The target is an HTH gntR-type domain-containing protein from Saccharopolyspora: MGLNPGDKRPAYQQVADNLRRMIVTGELAPGDQLPSISALREEYGISPMTARAAIKELSSAGLVVVRQGQGAFVLEGAAAKTDLTVDDLAELFQQLSSAVETLTQRVAEIEAKLPADQEKSEPQGRKRGR

The starting binder is an antibody Fv: VH: QVQLQHSGGGLEQPGGSLRISCAASGFRVDDHDMSWVRQAPGKGLQWVSTIDDLDDETHYADSVRGRFTVSRDTSKNMVYLQMNSLRVEDTALYYCVKQDELNDFWGQGTLVTVSS VL: DIQMTQSPATLSVSPGETVTLSCRASQSIYFNLAWYRHKAGQAPMILVSGASTRASGAPARFSGSGYGTEFTLTITSLQSEDFAVYYCLQIDEYPFTFGQGTKVEVK

Co-folded model of the target and the binder:
């Protein structure tokens, strides 16, 4: 929870980098609102000033826009404006690996239940893939 | 070169009003939290107010809330403290402070005296 | 409001000594604490931010530590300019509050 004790960077940079990673990995999509100042303070144990400094870092990098009274929002194309790090790639790889494992398990479960389960998995139609 | 130049201090009577000012150079007052801190004679430091750099939200110490108003004029690069309903205990040296998360810069202060 | 209590109130020491000053908060402020040195006739000078990060321009003899409610400032090898009043300031939540100060004076 919160800041990494082994990271020697100023707290606002650590918070900004965590939010940048969420933008790059798609956890925060264009148009999404960033966590509020209160939420950032609660999550990271940081001051209001530190939370604002982190948001300003992202705004200066062109990743978010601050709308007074409403919060900060991810800009279109923000993920393309920041370079992927080795850690970003590792995170994306873990997300993909987890998704593949989940799908593999679901396919195995479906195969184990053929043919009895094919008819009952349907009526959503349509369903599923949208 | 960062500088904060104070003006507007002086003598007032209880119940009176006074505006003190802080002129900034070397940075923009809307790019930083700007704070007022005071020290009464023989006493310690007391934070008075802040205007923040994101939403221009203002915050006040309990002892001045409702009587003091912090503001800034970005066209003149100035910060103001409007002090109304002055009390004798508001007598102090008032510092204007440029606050950043890792460091800050303090002006030399301006003296406000409230006495009958 | 968060109360900040400094101890000792006054400390009498000789140049060259190492001292430790304490600051206690009435509730957790995490690491959101700054230390200041205030010499008479001058503006206060920040020494430490974030409980343990030495401010740029602050001499290396100053170090801070602490988290939660208990914080310390250590000054190694006191110099003549270090005989002053020291304040802690919590910046965890508004209103921000200073401790009452610790005066460090020559013995």
């Amino acid at each position: 929870m919160g800041l990494n004790p082994g990271d020697k960077r100023p707290a606002y940079q650590q918070v900004a980098d965590n939010l940048r990673r969420m933008i790059v990995t798609g956890e925060l999509a264009p148009g999404d609102q960033l966590p509020s100042i209160s939420a950032l303070r609660e999550e990271y144990g940081i001051s209001p000033m530190t939370a604002r400094a982190a948001i300003k870092e992202l705004s200066s990098a062109g990743l978010v826009v601050v709308r007074q009274g409403q919060g900060a929002f991810v800009l279109e194309g923000a993920a393309a404006k920041t370079d992927l790090t080795v850690d970003d790639l590792a995170e994306l790889f873990q997300q993909l690996s987890s998704a593949v494992e989940t799908l593999t398990q679901r396919v195995a479960e479906i195969e184990a239940k053929l043919p009895a389960d094919q008819e009952k998995s349907e009526p959503q139609g349509r369903k599923r893939g949208r | 070169q960062v500088q904060l130049q104070h003006s507007g201090g002086g003598l007032e009577q209880p119940g009176g009003s006074l505006r003190i000012s802080c002129a900034a150079s070397g940075f923009r007052v809307d790019d930083h939290d700007m704070s007022w801190v005071r020290q009464a004679p023989g006493k310690g430091l007391q934070w008075v107010s802040t205007i923040d750099d994101l939403d221009d939200e203002t915050h006040y110490a309990d002892s001045v809330r409702g009587r003091f108003t912090v503001s800034r004029d970005t066209s003149k690069n100035m910060v103001y403290l409007q002090m109304n309903s002055l009390r004798v205990e508001d007598t102090a040296l008032y510092y204007c402070v440029k606050q950043d998360e890792l460091n800050d810069f303090w002006g030399q202060g301006t003296l406000v005296t409230v006495s009958s | 409001d968060i109360q900040m209590t400094q101890s000792p109130a006054t400390l009498s020491v000789s140049p060259g000594e190492t001292v430790t000053l304490s600051c206690r908060a009435s509730q957790s402020i995490y690491f959101n604490l700054a230390w200041y040195r205030h010499k008479a006739g001058q503006a206060p000078m920040i020494l430490v931010s974030g409980a343990s990060t030495r401010a740029s321009g602050a001499p290396a003899r100053f170090s801070g530590s602490g988290y939660g409610t208990e914080f310390t400032l250590t000054i190694t090898s006191l110099q003549s300019e270090d005989f002053a009043v020291y304040y802690c300031l919590q910046i965890d939540e508004y209103p921000f509050t200073f401790g009452q100060g610790t005066k460090v004076e020559v013995k």

Binder residues carry H: for the heavy chain or L: for the light chain, numbered sequentially along each, while target residues have no prefix. All structures and binding effects described here are computed, not measured.

The site centers on the target helix bearing Pro48, Met49, Arg52 and Lys56. At the start, H:Asp33, H:Asp52 and H:Asp53 form salt bridges with Arg52, and the third heavy-chain loop reaches Pro10, Tyr12 and Thr50. The light chain covers the Gly45 to Ser47 loop, along with Leu3, Ala11, Arg41 and Pro48.

What happens when H:Asp55 changes to Gln and L:Asp92 to Ser? The modelled interface improves. H:Gln55 trades a backbone hydrogen bond to Gln68 for packing against Val66 and a hydrogen bond to the Arg67 backbone. L:Ser92 keeps its backbone bond to Arg41, and neighboring L:Glu93 gains a salt bridge to that arginine. Either substitution could be responsible, and both enter the running best.

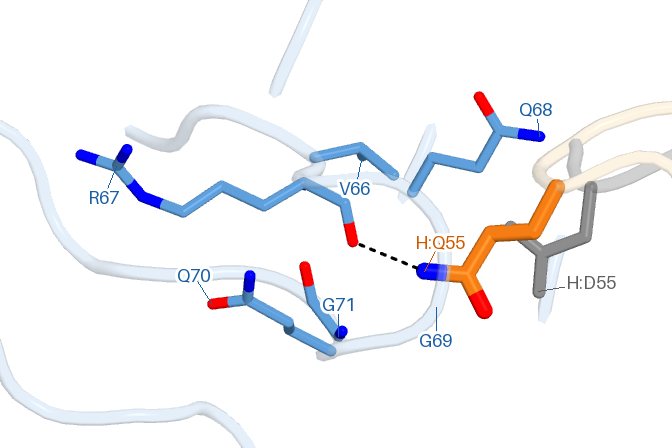
H:Asp55 to Gln beside target residues Val66 through Gly71, with the old side chain gray, the new one orange and the target blue. In every panel, a dashed line is a polar contact in that particular model; the text goes by what most predictions agree on, which may be fewer bonds.

How does the design fare with H:Asp33 to Leu and L:Ile91 to Leu? This candidate ranks better and becomes the running best. H:Leu33 gives up the Arg52 salt bridge and lies against Pro48, Met49 and Arg52, while L:Leu91 keeps Met49 but leaves Ser47. The pose shifts: H:Asp53 loses its salt bridges, but it and H:Leu54 form backbone hydrogen bonds with Gly69 and Gln70, respectively. New packing and backbone pairing may offset the lost charge pairs.

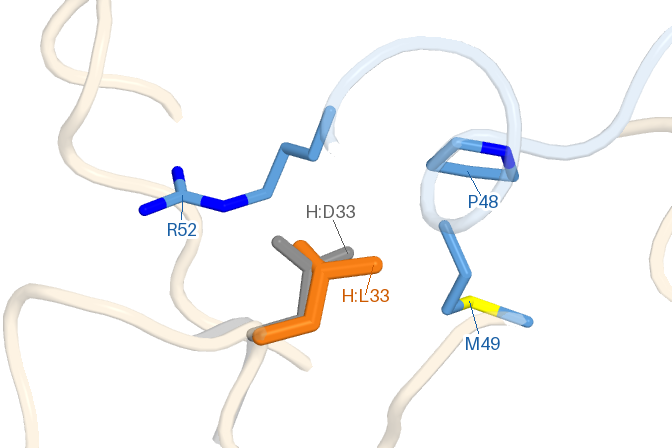
H:Asp33 to Leu near Pro48, Met49 and Arg52, with the old binder laid onto the new pose.

What follows from L:Asn32 to Ala with L:Phe96 to Glu? The pair is predicted to weaken binding greatly and is dropped. Alanine still touches Ile46 but cannot make the asparagine's hydrogen bonds to the Gly45 and Ser47 backbone. L:Glu96 exchanges Pro48 packing for an Arg41 salt bridge, and H:Asp52 loses Arg52. The new contacts apparently fail to cover these losses.

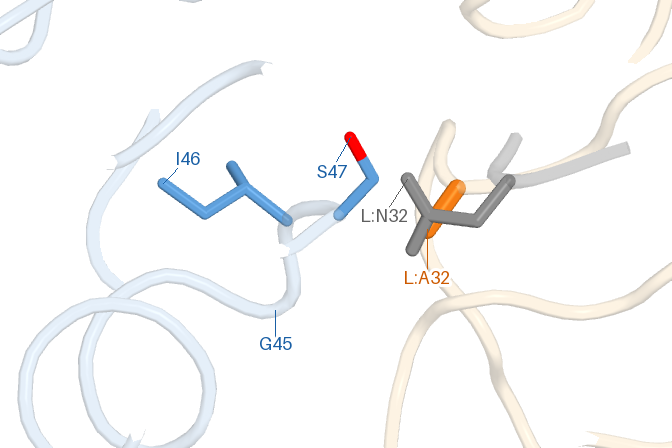
L:Asn32 to Ala beside Gly45, Ile46 and Ser47.

What if H:Leu33 returns to Asp while H:Glu101 changes to Pro? The modelled interaction gets stronger, and both substitutions join the running best. H:Asp33 recovers its Arg52 salt bridge, and H:Asp53 again pairs with Arg52 and Lys56, though the backbone bonds to Gly69 and Gln70 go. Proline rests on Tyr12 and Met49, where glutamate lay against Met49, Thr50 and Ala53. A compact, uncharged ring plausibly suits this largely nonpolar patch, but its contribution is not isolated.

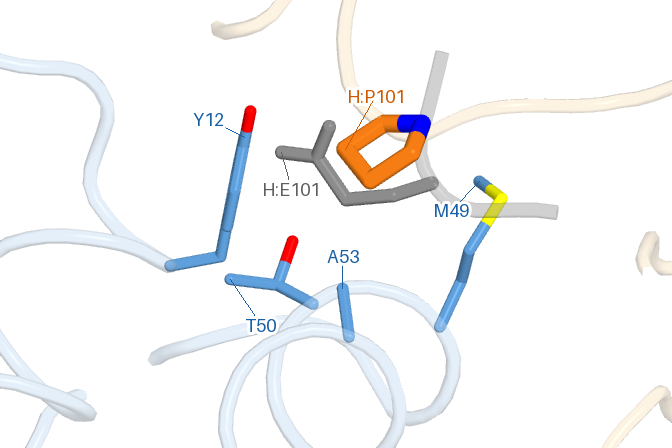
H:Glu101 to Pro near Tyr12, Met49, Thr50 and Ala53.

How does the interface respond to H:Leu102 to Phe and L:Tyr94 to Thr? It deteriorates sharply in the model, so neither is kept. H:Phe102 retains Pro10 and adds Tyr12, but L:Thr94 makes no lasting contact where tyrosine leaned on Pro48. Aromatic rings stack well against proline, so that loss is a likely cost, although the larger residue at H:102 may also contribute.

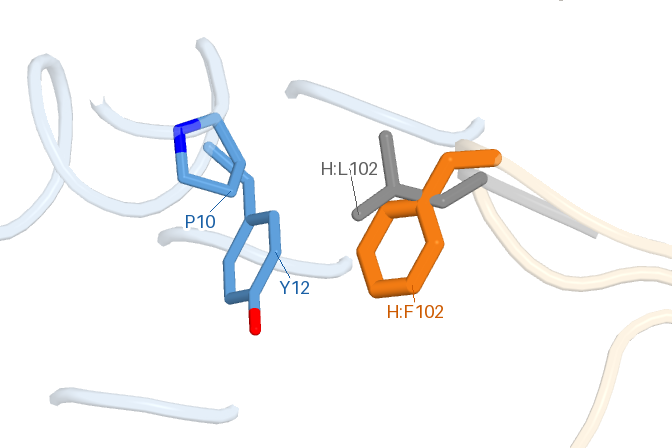
H:Leu102 to Phe beside Pro10 and Tyr12.

Where do H:Pro101 to Met and L:Tyr94 to His lead? The candidate ranks far worse and is set aside. Methionine adds Thr50 and Ala53 to the proline's contacts, and histidine still meets Pro48. However, H:Leu102 loses Pro10 and L:Phe31 loses Ala11. With other contacts gained too, the size of the drop is hard to explain; proline's restraint on the loop may matter.

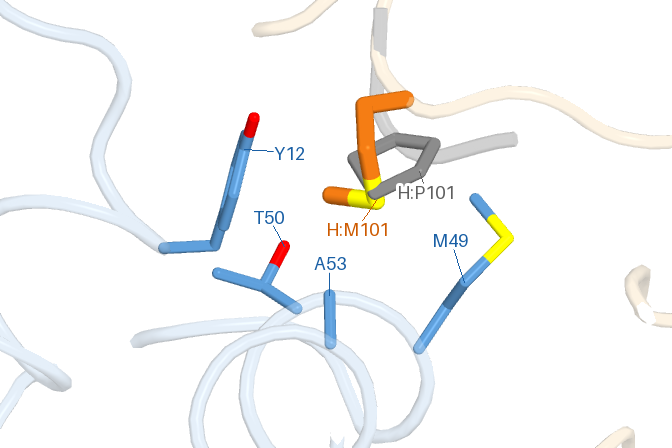
H:Pro101 to Met near Tyr12, Met49, Thr50 and Ala53.

What is the effect of H:Asp100 to Asn with L:Asn32 to Tyr? It is computed to be highly unfavorable, and the running best stands. Beforehand, H:Asp100 only grazes Met49, whereas L:Asn32 hydrogen bonds to the backbone of Gly45 and Ser47. The candidate cannot be placed reliably on the target, so its contacts are unknown. A bulky ring may not fit where the small amide sits.

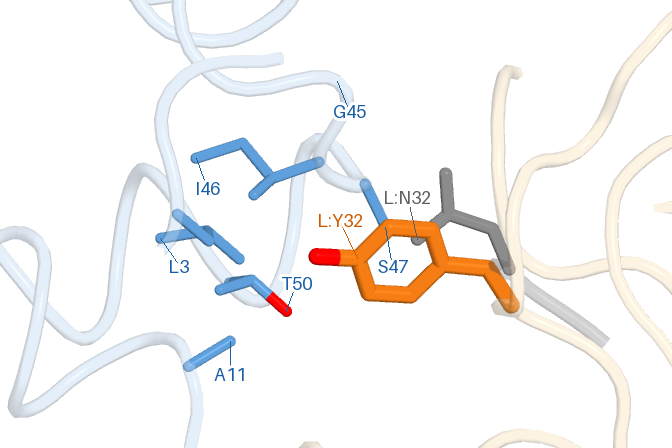
L:Asn32 to Tyr with Leu3, Ala11, Gly45, Ile46, Ser47 and Thr50.

And H:Leu102 to Tyr together with L:Asn32 to Phe? The modelled interaction gets much weaker, and both are discarded. The binding pose is too uncertain to show whether tyrosine keeps the leucine's contact with Pro10. Phenylalanine has no side-chain group to replace the asparagine's hydrogen bonds. Ala, Tyr and Phe at L:32 all accompany large losses, which suggests that asparagine matters, though each comes with a second substitution.

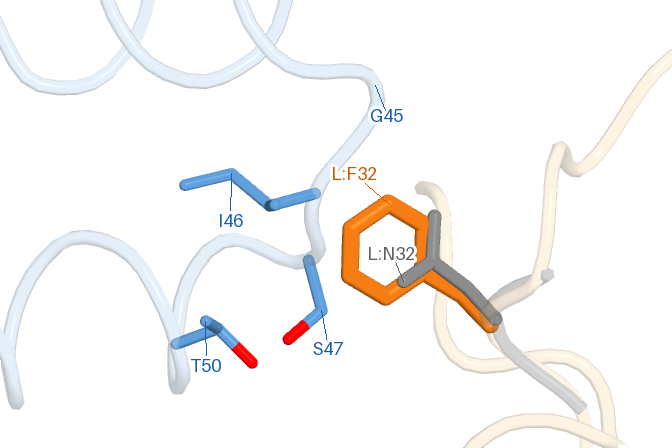
L:Asn32 to Phe near Gly45, Ile46, Ser47 and Thr50, with the variant laid onto the earlier design's pose.

What comes of H:Leu54 to Phe and H:Pro101 to Asp? Predicted binding weakens markedly, leaving the running best unchanged. Phenylalanine keeps Arg52, Ile55 and Val66 but loses Lys56. Aspartate keeps Tyr12 and hydrogen bonds to Thr50, but leaves Met49. That bond may not repay the cost of partly burying a charge and freeing the loop, and the ring at H:54 could share the blame.

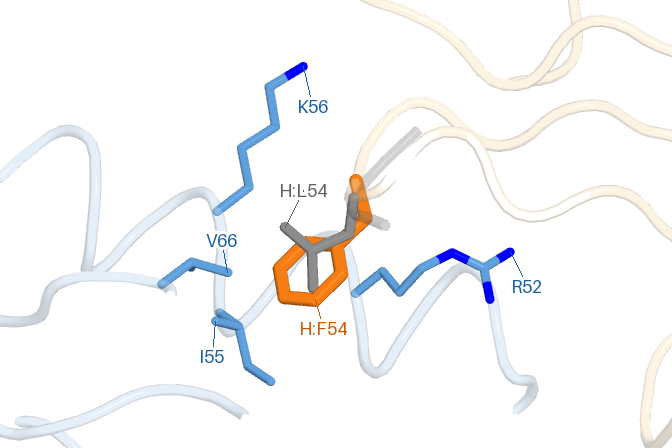
H:Leu54 to Phe among Arg52, Ile55, Lys56 and Val66.

How do H:Asp52 to Gln and H:Pro101 to Ile compare with the running best? They rank far worse and are not carried forward. Neutral glutamine still lies against Arg52 but cannot form the salt bridge, and H:Asp53 stops packing against Lys56. Isoleucine, like methionine earlier, extends the proline's contacts to Thr50 and Ala53. The missing charge, the missing ring or both may outweigh that extra coverage.

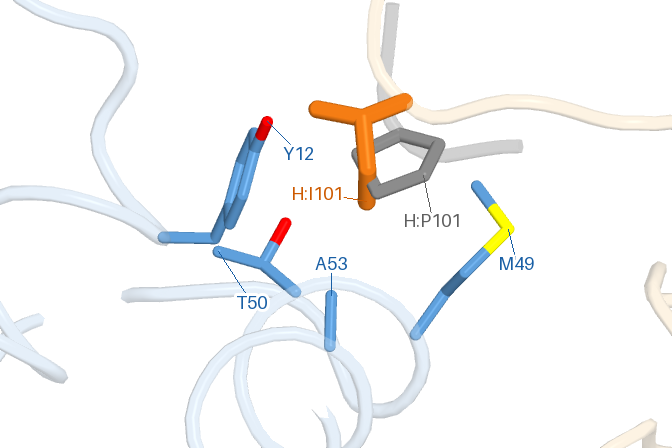
H:Pro101 to Ile near Tyr12, Met49, Thr50 and Ala53.

What do L:Phe31 to Leu and L:Leu91 to Met do? The modelled interface deteriorates, and the pair is dropped. Phenylalanine spans Leu3, Ala11 and Ile46, whereas leucine merely brushes Leu3 and Gly45, probably lacking the reach for this hydrophobic patch. L:Met91 replaces faint contacts at Ser47 and Pro48 with packing against Met49, but H:Pro101 loses that same methionine.

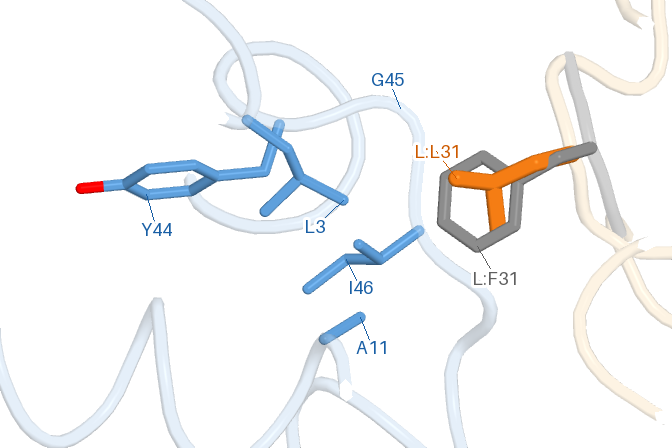
L:Phe31 to Leu near Leu3, Ala11, Tyr44, Gly45 and Ile46.

What results from H:Asp53 to Glu plus H:Leu54 to Asp? The combination is computed to be strongly unfavorable and is not kept. Despite retaining the charge, H:Glu53 only skims Arg52 and Lys56, without the former salt bridges. H:Asp54 gives up the leucine's packing across Arg52, Ile55, Lys56 and Val66 for a marginal touch on Arg52. Even beside basic residues, another acid seems a poor trade for hydrophobic contact.

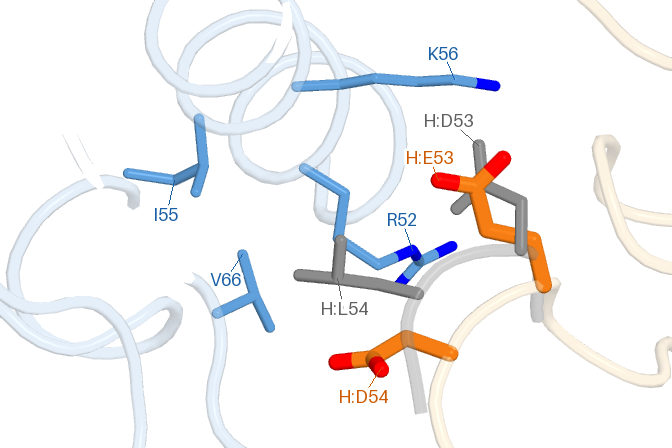
H:Leu54 to Asp and H:Asp53 to Glu beside Arg52, Ile55, Lys56 and Val66.

How does a candidate with H:Asp100 to Leu and L:Leu91 to Phe fare? It ranks worse, so the running best stays. H:Leu100 is as loosely engaged with Met49 as the aspartate, while L:Phe91 settles against Ser47. Elsewhere, H:Asp53 and H:Leu54 lose their packing against Lys56, and H:Pro101 loses Met49. The cost may therefore come indirectly, through small adjustments across the interface.

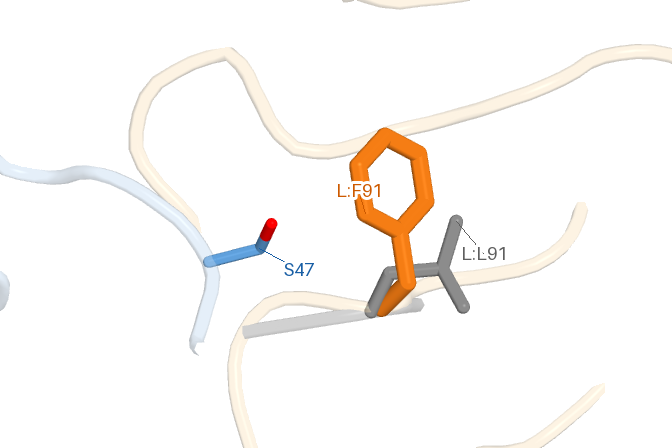
L:Leu91 to Phe beside Ser47.

What about H:Asp52 to Glu with H:Asp100 to Glu? Predicted binding is essentially unchanged, and the running best is retained. H:Glu52 preserves the Arg52 salt bridge, and H:Glu100 remains at the fringe of Met49. H:Gln55 gains contacts with Gln68 and Gly69, while H:Leu54 loses Val66 and H:Pro101 loses Met49. Set beside the glutamine candidate, this suggests that charge matters more than length at H:52.

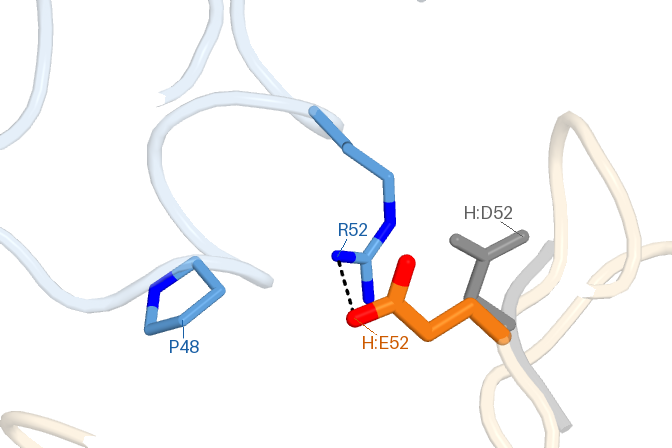
H:Asp52 to Glu near Pro48 and Arg52.

What happens when L:Phe31 to Leu is paired with L:Ser92 to Met? The modelled interaction gets weaker, and neither is adopted. L:Leu31 has no stable hold on the target, losing Leu3, Ala11 and Ile46. L:Met92 keeps the backbone bond to Arg41 and adds Gly45, while heavy-chain packing against Lys56 and Met49 thins. Both candidates containing L:Leu31 lose ground, which points toward the phenylalanine without isolating it.

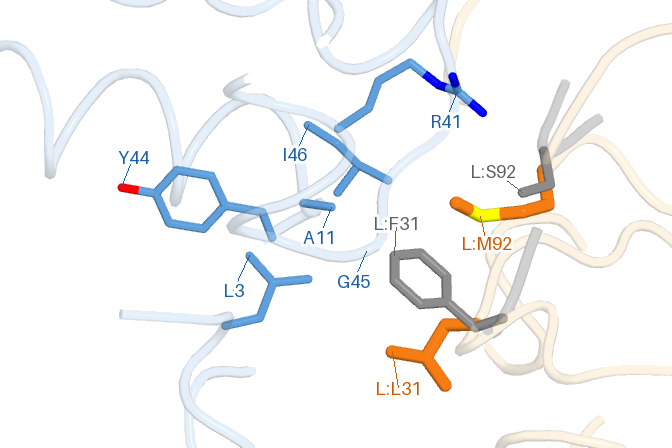
L:Ser92 to Met and L:Phe31 to Leu with Leu3, Ala11, Arg41, Tyr44, Gly45 and Ile46.

The best design overall is the fourth candidate: VH: QVQLQHSGGGLEQPGGSLRISCAASGFRVDDHDMSWVRQAPGKGLQWVSTIDDLQDETHYADSVRGRFTVSRDTSKNMVYLQMNSLRVEDTALYYCVKQDPLNDFWGQGTLVTVSS VL: DIQMTQSPATLSVSPGETVTLSCRASQSIYFNLAWYRHKAGQAPMILVSGASTRASGAPARFSGSGYGTEFTLTITSLQSEDFAVYYCLQLSEYPFTFGQGTKVEVK

It carries H:Asp55 to Gln, H:Glu101 to Pro, L:Ile91 to Leu and L:Asp92 to Ser. It ranks far better than the start, and its interface is predicted with confidence.

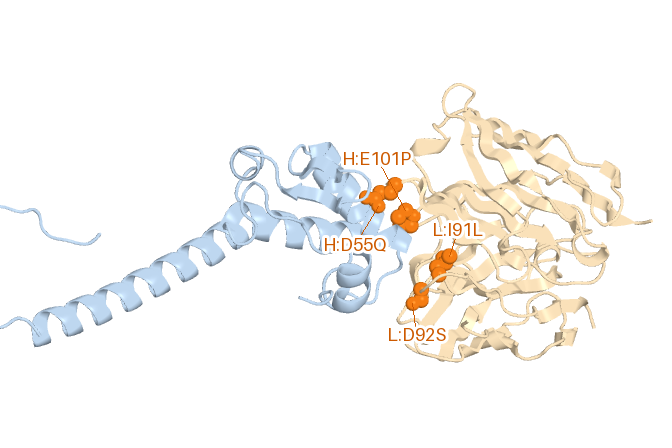
The final complex, with the target pale blue, the binder pale orange and side chains that differ from the start as orange spheres.

Because substitutions come in pairs, preferences at single positions remain inferences. The predictions favor acids facing Arg52 and Lys56: Asp or Glu at H:52, Asp at H:53, and Asp at H:33, although Leu there also appears in an improved candidate with a shifted pose. Around these charges they favor fitted nonpolar contacts, with H:Leu54 on Ile55 and Val66, H:Pro101 on Tyr12 and Met49, and H:Leu102 on Pro10.

On the light chain, they favor the small amide of L:Asn32 against the Gly45 and Ser47 backbone, aromatic L:Phe31 across Leu3, Ala11 and Ile46, and L:Tyr94 on Pro48. L:92 holds Arg41 through its backbone with every side chain tried. The predictions discourage replacing L:Asn32, shrinking those aromatics, neutralizing H:52, putting an acid or aromatic ring at H:54, enlarging H:102, and exchanging H:Pro101 for an acid or a longer side chain, even one that touches more of the target.